# Fitting a helical minibinder to a bacterial ester cyclase

This site on a bacterial ester cyclase mixes greasy and charged surfaces. A binder has to cover exposed leucine, valine and phenylalanine side chains while also accommodating an acidic, histidine-bearing loop and a basic helix. Covering nonpolar surface is generally favorable, but taking a polar group out of water costs energy unless it finds a new partner.

Target sequence: MSTDNVALTHRWFEEVWNQGRVDAIDEMAAKDAVGHGQAEHGADIHGLEEFKPFVRSLRAAFPDIKITIDLSIAEGEHVAVHWHATMTHKGQFLDFAPTGKDVTITGTSIQRIVNGKIVEGWDNWDQLALLVQIGAVPTAKFLPRERQRRSA

Starting binder, 91 residues: SRAAELQAIADELDRIAEKYPIGSPVMTYLVVIAYQIEMVNLSDPADRARVQAIARKMLSLFRDLDRRKGGKSADLRRAVELLEEAVRLLG

In silico complex, binder last:
């Protein structure tokens, strides 16, 4: 059970994200699956119809995304993974034009798997690091205002 | 002036951002769009169009989030209003 669930989580990252097989989402996730905080603005995603556009959009911006799982643990119905991703900003992301910059980020994901299907997911990924690396915002904007550099 | 109005919008977006946890998607996006508005080259139509597109995308995201919160967040509603004004001024 746990071994099968870990294998499903690894297939999810490989087929959906690394290979871009959007139809694999229907194969591996329940139709009414919930993705906590997975919408672009951080809201929950309910059902696969809300999730597929997110995957398509992100892969359009970063078509060479390569997620590597560095650690997997499982308990009961849950699988937790820590991963890193490498990618190049080659398409529109949040309507930022492609910059050609290389991006490396990390993330942690938890999936609940019931009867061989992902039914629920939690994802925390370093979106701020991505935005800084493509030049959308400097790190200084997140310091206290007295420490932020100002234009002459 | 247009520049002064856009700067005031960016400043207010930054103040709204401070009400959210550091690193949260809402805080992050408000800081990003405020920065882009501050740095826009108004004398360059391509740069105005670039930032306007980003602002339209942010507006879309914040409208959806405001709707999901049932219109109960004054901060989200205000952010939507500020983004609507920024899109107009960048046109």
């Amino acid at each position: 059970m746990s071994t099968d669930n870990v294998a499903l989580t690894h297939r999810w990252f490989e087929e959906v994200w690394n290979q871009g097989r959007v139809d694999a989402i229907d194969e591996m996730a329940a139709k009414d699956a919930v993705g906590h905080g997975q919408a672009e603005h951080g809201a929950d995603i309910h059902g696969l119809e809300e999730f597929k556009p997110f995957v398509r959009s992100l892969r359009a911006a970063f078509p060479d995304i390569k997620i590597t799982i560095d650690l997997s643990i499982a308990e009961g119905e849950h699988v937790a993974v820590h991963w890193h991703a490498t990618m190049t900003h080659k398409g529109q992301f949040l309507d930022f034009a492609p910059t050609g910059k290389d991006v490396t980020i990390t993330g942690t994901s938890i999936q609940r798997i019931v009867n061989g299907k992902i039914v629920e997911g939690w994802d925390n990924w370093d979106q701020l690091a991505l935005l800084v690396q493509i030049g959308a915002v400097p790190t200084a904007k997140f310091l206290p205002r007295e420490r932020q550099r100002r234009s002459a | 002036s247009r520049a002064a109005e856009l700067q005031a919008i960016a400043d207010e977006l930054d103040r709204i951002a401070e009400k959210y946890p550091i690193g949260s998607p809402v805080m992050t996006y408000l800081v990003v769009i405020a920065y882009q508005i501050e740095m826009v080259n108004l004398s360059d139509p391509a740069d105005r169009a670039r930032v306007q597109a980003i602002a339209r995308k942010m507006l879309s995201l914040f409208r959806d989030l405001d709707r999901r919160k049932g219109g109960k967040s004054a901060d989200l509603r205000r952010a939507v209003e500020l983004l609507e004004e920024a899109v107009r001024l960048l046109g």

All the structures here are computed, and every verdict on binding comes from a predicted score for the interface, not from a measurement.

At the start, binder helix 2 lies across the target's hydrophobic residues, including F96, L128, L131, V137 and F142. Helix 3 runs from the target's L94–F96 loop to its E40–D44 loop. Binder D14, E18 and E38 form salt bridges with the target's K141 and R145. Each design is made from the running best, initially the starting binder, and replaces it only if superior.

## The H41 loop and the basic helix

The design R15Q+L61I is about level with the running best by the score. Binder R15 only grazes target R145, so glutamine gives up little. Isoleucine at 61 still rests against target H41 but no longer against E40, and binder D64 stops packing on H41. These contacts appear to be dispensable.

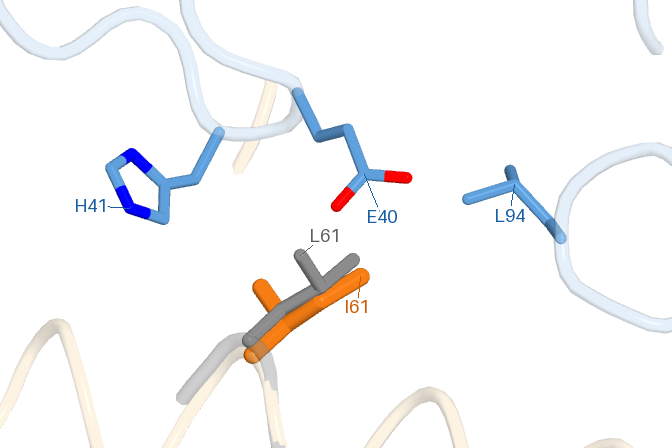
L61I is shown near target E40, H41 and L94, with the old side chain in gray, the new one in orange and target residues in blue. These views use one predicted model apiece and draw its polar contacts as dashes; the text goes by what most predictions agree on, which may be fewer bonds.

With D14N+R15Q+M27F, the design is inferior by the score. Neutral asparagine cannot keep the salt bridge from binder D14 to target K141 and hardly reaches the lysine. Phenylalanine at 27 lies against target F142, as methionine does. The lost charge pair is a plausible cause, although M27F may contribute.

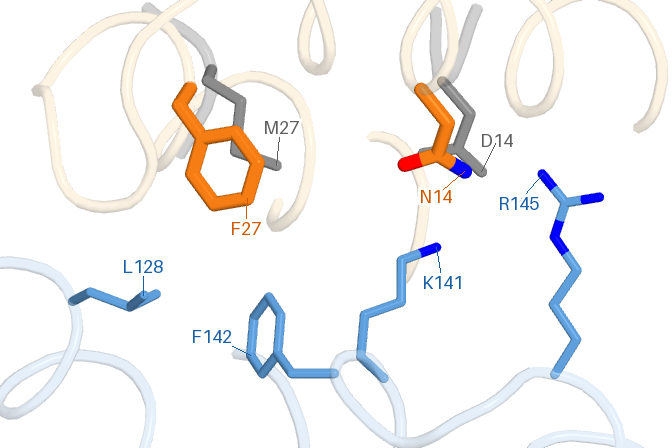
M27F and D14N are shown with target L128, K141, F142 and R145.

Q36N+L61V+D64E scores as far inferior. The shorter amide at 36 still touches target F96 and hydrogen bonds to the backbone of A136. Valine at 61 keeps only target H41, and glutamate at 64 packs on that histidine without aspartate's hydrogen bond. Binder Y29 and R68 also lose contact with target L131 and A43, respectively. Each edit is chemically conservative, but together they may spoil a fit that depends on side-chain length.

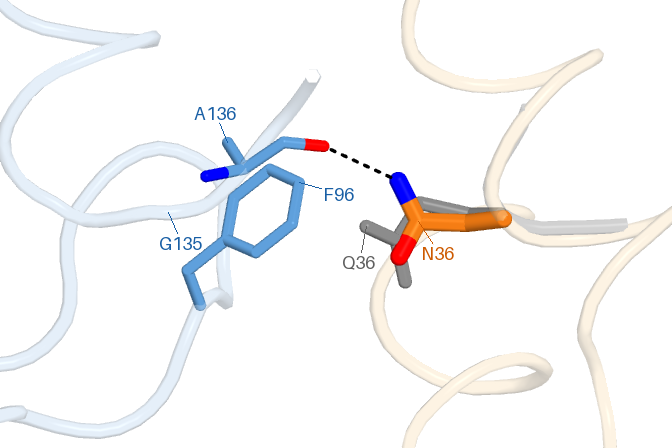
Q36N is shown beside target F96, G135 and A136.

## The patch around F96

K57R+M58F is superior by the score and becomes the running best. Arginine at 57 does what lysine does, pairing with target E40 and lying along L94 and D95. The clearer change is at 58, where methionine just brushes target L94 but phenylalanine packs against both L94 and F96. Binder I54 also gains contact with target D95. A rigid aromatic ring probably covers this greasy patch more fully, though the two edits are not tested separately.

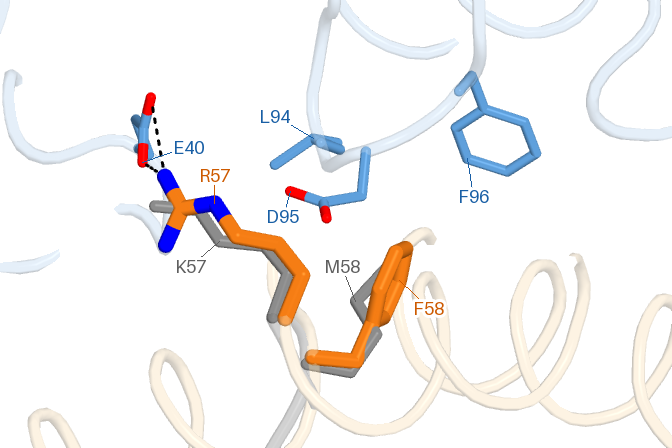
K57R and M58F are shown with target E40, L94, D95 and F96.

The design V32I+F58P is far inferior by the score, and no reliable bound arrangement is predicted. In the running best, binder V32 sits against target F96 and V137, and F58 covers L94 and F96. Proline removes that ring and puts a residue with no backbone NH inside helix 3, which could distort it. Crowding by the larger isoleucine is also possible.

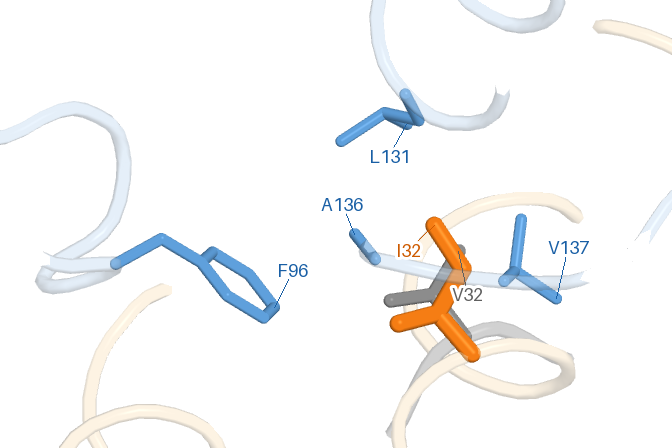
V32I, laid onto the earlier design's pose, is shown with target F96, L131, A136 and V137.

## The edges of the site

E18D+P25Q leaves the score essentially unchanged. Aspartate at 18 preserves the salt bridge to target R145. Where binder P25 rests on target H41 and G42, glutamine hydrogen bonds to Q127 and to the backbone of E40 and G42. Binder R68 gains packing on target H41, while Y29 loses its packing on E40 and H41. New hydrogen bonds need not bring a net gain, perhaps because they replace bonds to water.

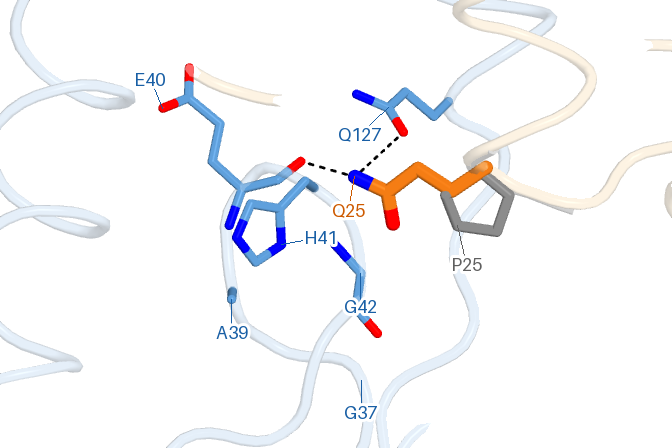
P25Q is shown among target G37, A39, E40, H41, G42 and Q127.

By the score, E38M+R68Q is inferior to the running best. Methionine at 38 gives up the salt bridge to target K141. Glutamine at 68 touches target A43 and keeps the hydrogen bond to the D44 backbone, but loses the salt bridge to E50. A charge pair disappears at each end of the interface, and either loss could account for the decline.

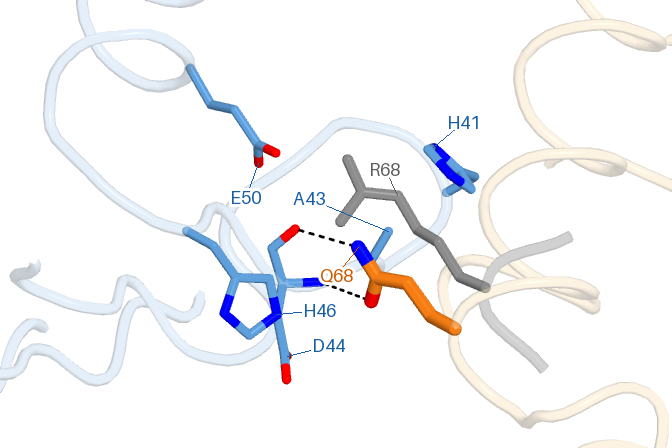
R68Q is shown with target H41, A43, D44, H46 and E50.

## Helix 2 and the central surface

Y35H+Q36N+I54V also gives an inferior score. Histidine at 35 keeps target V137, P138 and K141 but loses tyrosine's contact with A136. Valine at 54 holds target F96 and lets go of D95, while asparagine at 36 retains glutamine's contacts. All three side chains shrink, so thinner coverage of the surface is a reasonable explanation.

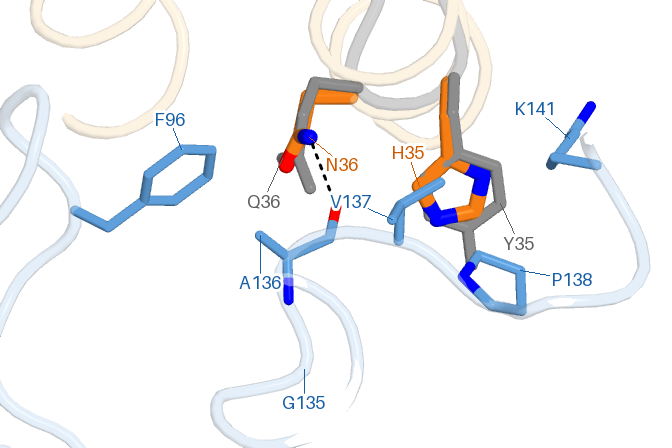
Y35H and Q36N are shown against target F96, G135, A136, V137, P138 and K141.

For Y29R+Q36L, the score is far inferior, and the prediction cannot place the binder with confidence. In the running best, binder Y29 hydrogen bonds to the target's E40 backbone and packs among E40, H41, L94 and L131. Arginine would bring a charge into this partly greasy space. Leucine at 36, in turn, has no side-chain group to bond with the backbone of target A136. Either mismatch could be responsible.

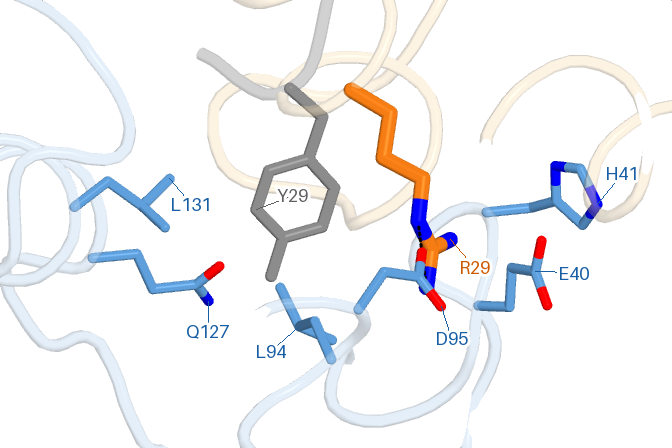
Y29R is shown with target E40, H41, L94, D95, Q127 and L131.

## Both sides of the H41 loop

The design P25S+R57S+L65F comes out far inferior by the score. Serine at 25 trades packing on target H41 and G42 for a hydrogen bond to Q127. Serine at 57 bonds to target D95 but loses E40 and L94, and phenylalanine at 65 makes no lasting contact where leucine rests on H41. Binder Y29 loses its packing on H41 and D64 its hydrogen bond to it, suggesting that the hold on this loop loosens from several directions.

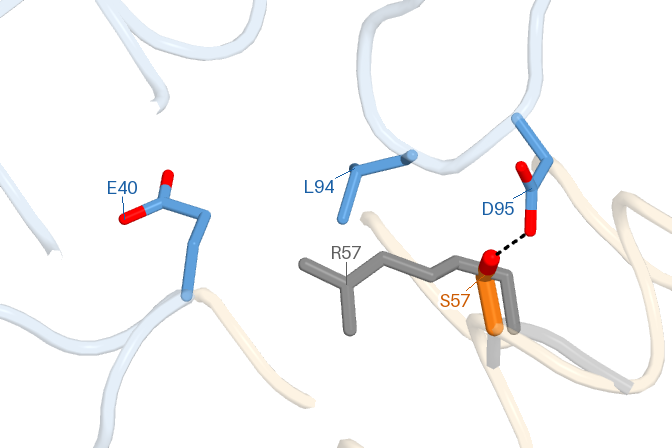
R57S is shown near target E40, L94 and D95.

P25K+M27Y is inferior by the score. Lysine at 25 reaches the backbone of target G37 and keeps G42, but leaves H41. Tyrosine at 27 stays against target F142 and adds a hydrogen bond to the K141 backbone. Elsewhere, binder E18 loses its salt bridge to target R145, T28 loses L128, and Y29 stops packing on E40. These scattered losses suggest a shift in how the binder sits, which the new hydrogen bonds do not offset.

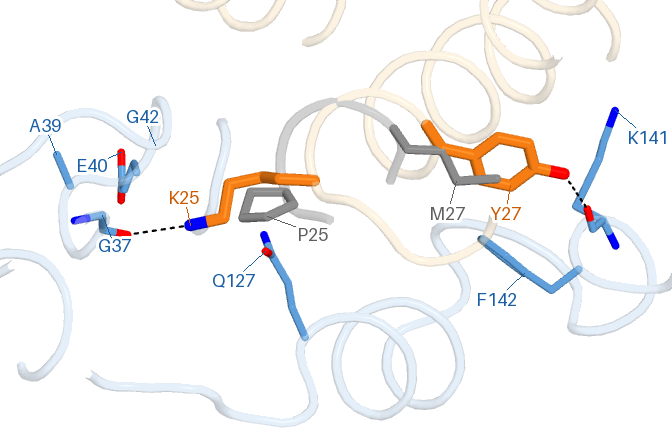
P25K and M27Y are shown with target G37, A39, E40, G42, Q127, K141 and F142.

## The loops at F96 and P138

I54V+F58W yields a far inferior score. Valine at 54 again loses target D95, while tryptophan touches L94 and F96 just as phenylalanine does. Farther away, binder R68 gains packing on target H41 but loses its salt bridge to E50, and Y29 loses L131. The bulkier ring may push the binder out of position, though its share cannot be separated from that of I54V.

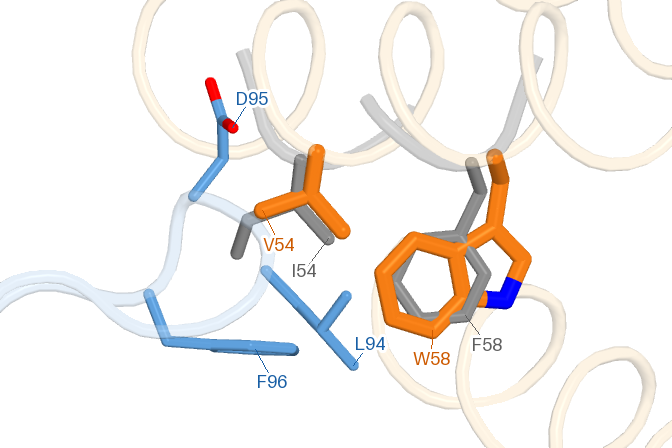
I54V and F58W are shown against target L94, D95 and F96.

The score rates Y35F+E38Q inferior. Phenylalanine at 35 keeps all of tyrosine's packing on target A136, V137, P138 and K141. Glutamine at 38 has roughly the shape of glutamate but no charge, and the salt bridge to target K141 is lost. As with E38M, the missing charge is a likely contributor.

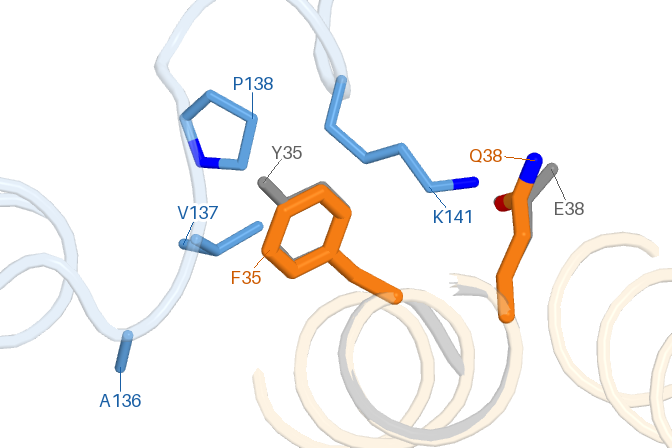
Y35F and E38Q are shown with target A136, V137, P138 and K141.

## The charged borders

With V31D+L65S+R68N, the design is inferior by the score. Aspartate at 31 remains against target K141 and F142 without forming a salt bridge, leaving a charge beside an aromatic ring. Asparagine at 68 loses target E50 and scarcely reaches D44. Serine at 65 and the backbone of binder L61 gain hydrogen bonds to target H41, but D64 loses its own, and Y29 loses its bond to the E40 backbone. The new bonds appear not to make up for the losses.

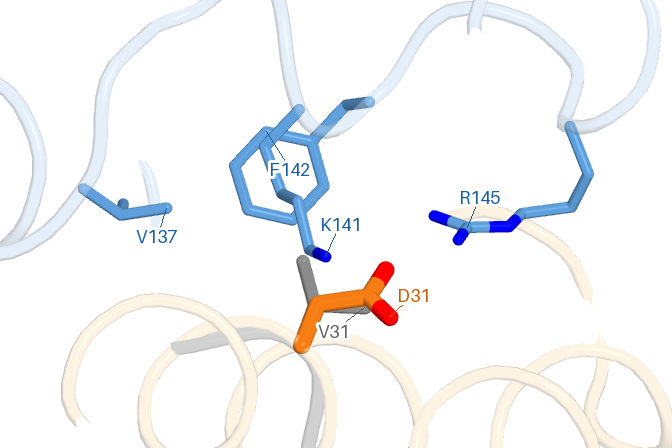
V31D is shown beside target V137, K141, F142 and R145.

R57Y+R68L is far inferior by the score. Tyrosine at 57 keeps target L94 and D95 but replaces the E40 salt bridge with a hydrogen bond. Leucine at 68 loses both target D44 and E50 and only skims A43. Binder P25, Y29 and F58 lose packing on target H41, L131 and L94, respectively. Removing two positive charges from opposite an acidic surface probably unsettles the wider fit.

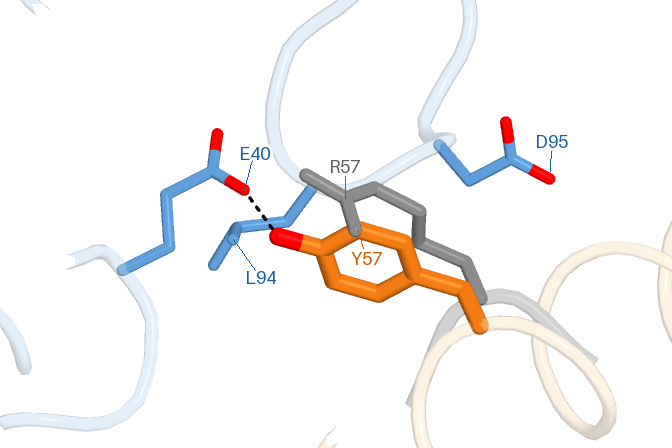
R57Y is shown with target E40, L94 and D95.

## The start of helix 2

Y29L+A74P+L76D is superior by the score and becomes the running best. Leucine at 29 keeps only target H41, giving up tyrosine's hydrogen bond and its packing on E40, L94 and L131. Binder I54 also loses target D95. Positions 74 and 76, in helix 4, have no lasting target contact before or after. The contacts do not explain the gain, which could come from an easier fit at 29 or a change within the binder.

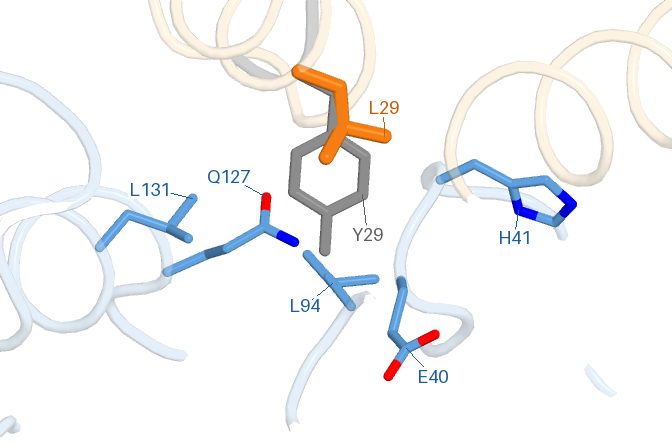
Y29L is shown among target E40, H41, L94, Q127 and L131.

The design M27Y+K69E earns a superior score and is carried forward. Tyrosine replaces methionine against target F142, and binder I54 regains D95. Position 69 makes no lasting target contact with either charge. Pairing two aromatic rings may help, but M27F and M27Y both appear in earlier inferior designs, so any benefit seems to depend on the other edits. K69E could also contribute indirectly.

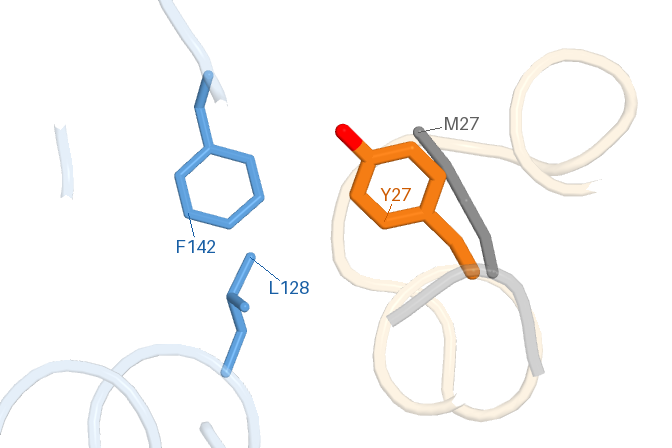
M27Y is shown near target L128 and F142.

## The whole interface

The best design overall carries M27Y+Y29L+K57R+M58F+K69E+A74P+L76D. It is far superior to the start by the score, and its interface is predicted with confidence.

Final sequence: SRAAELQAIADELDRIAEKYPIGSPVYTLLVVIAYQIEMVNLSDPADRARVQAIARRFLSLFRDLDRREGGKSPDDRRAVELLEEAVRLLG

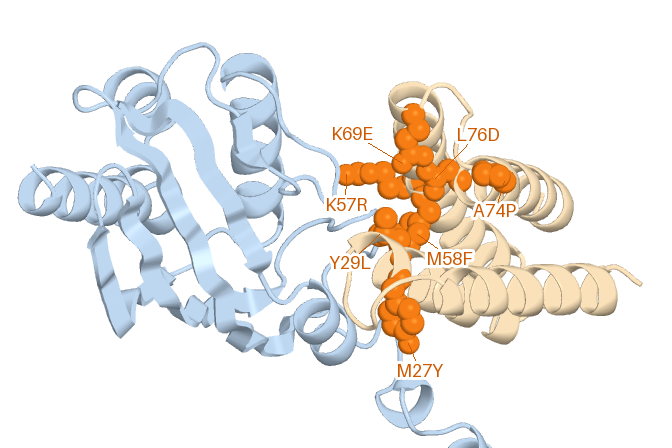
The final complex is shown with the target in pale blue, the binder in pale orange and the side chains that differ from the start as orange spheres.

The predictions favor close nonpolar coverage of the target's L94, F96, L131, V137 and P138. Binder V32, Y35, I54 and F58 supply it, with phenylalanine the best-performing residue tried at 58. Binder V31 and Y27 cover target F142, and T28 rests on L128. Around target H41, the favored arrangement is compact nonpolar side chains at binder 25, 29, 61 and 65, plus a hydrogen bond from D64.

At the borders, the predictions favor an acid at binder 14 for target K141, a long basic side chain at 68 for D44 and E50, and glutamine at 36 for F96 and the A136 backbone. Designs that neutralize binder E38 or R57 are inferior, so those charges are worth keeping, although neither forms a salt bridge in the final model.

The predictions disfavor designs that strip these charges, put charge at binder 29 or 31, shorten several interface side chains at once, or place proline or tryptophan at 58. Because every design combines edits, these are tendencies and not proven single-residue effects. Extra hydrogen bonds alone are a poor guide to predicted binding at this site.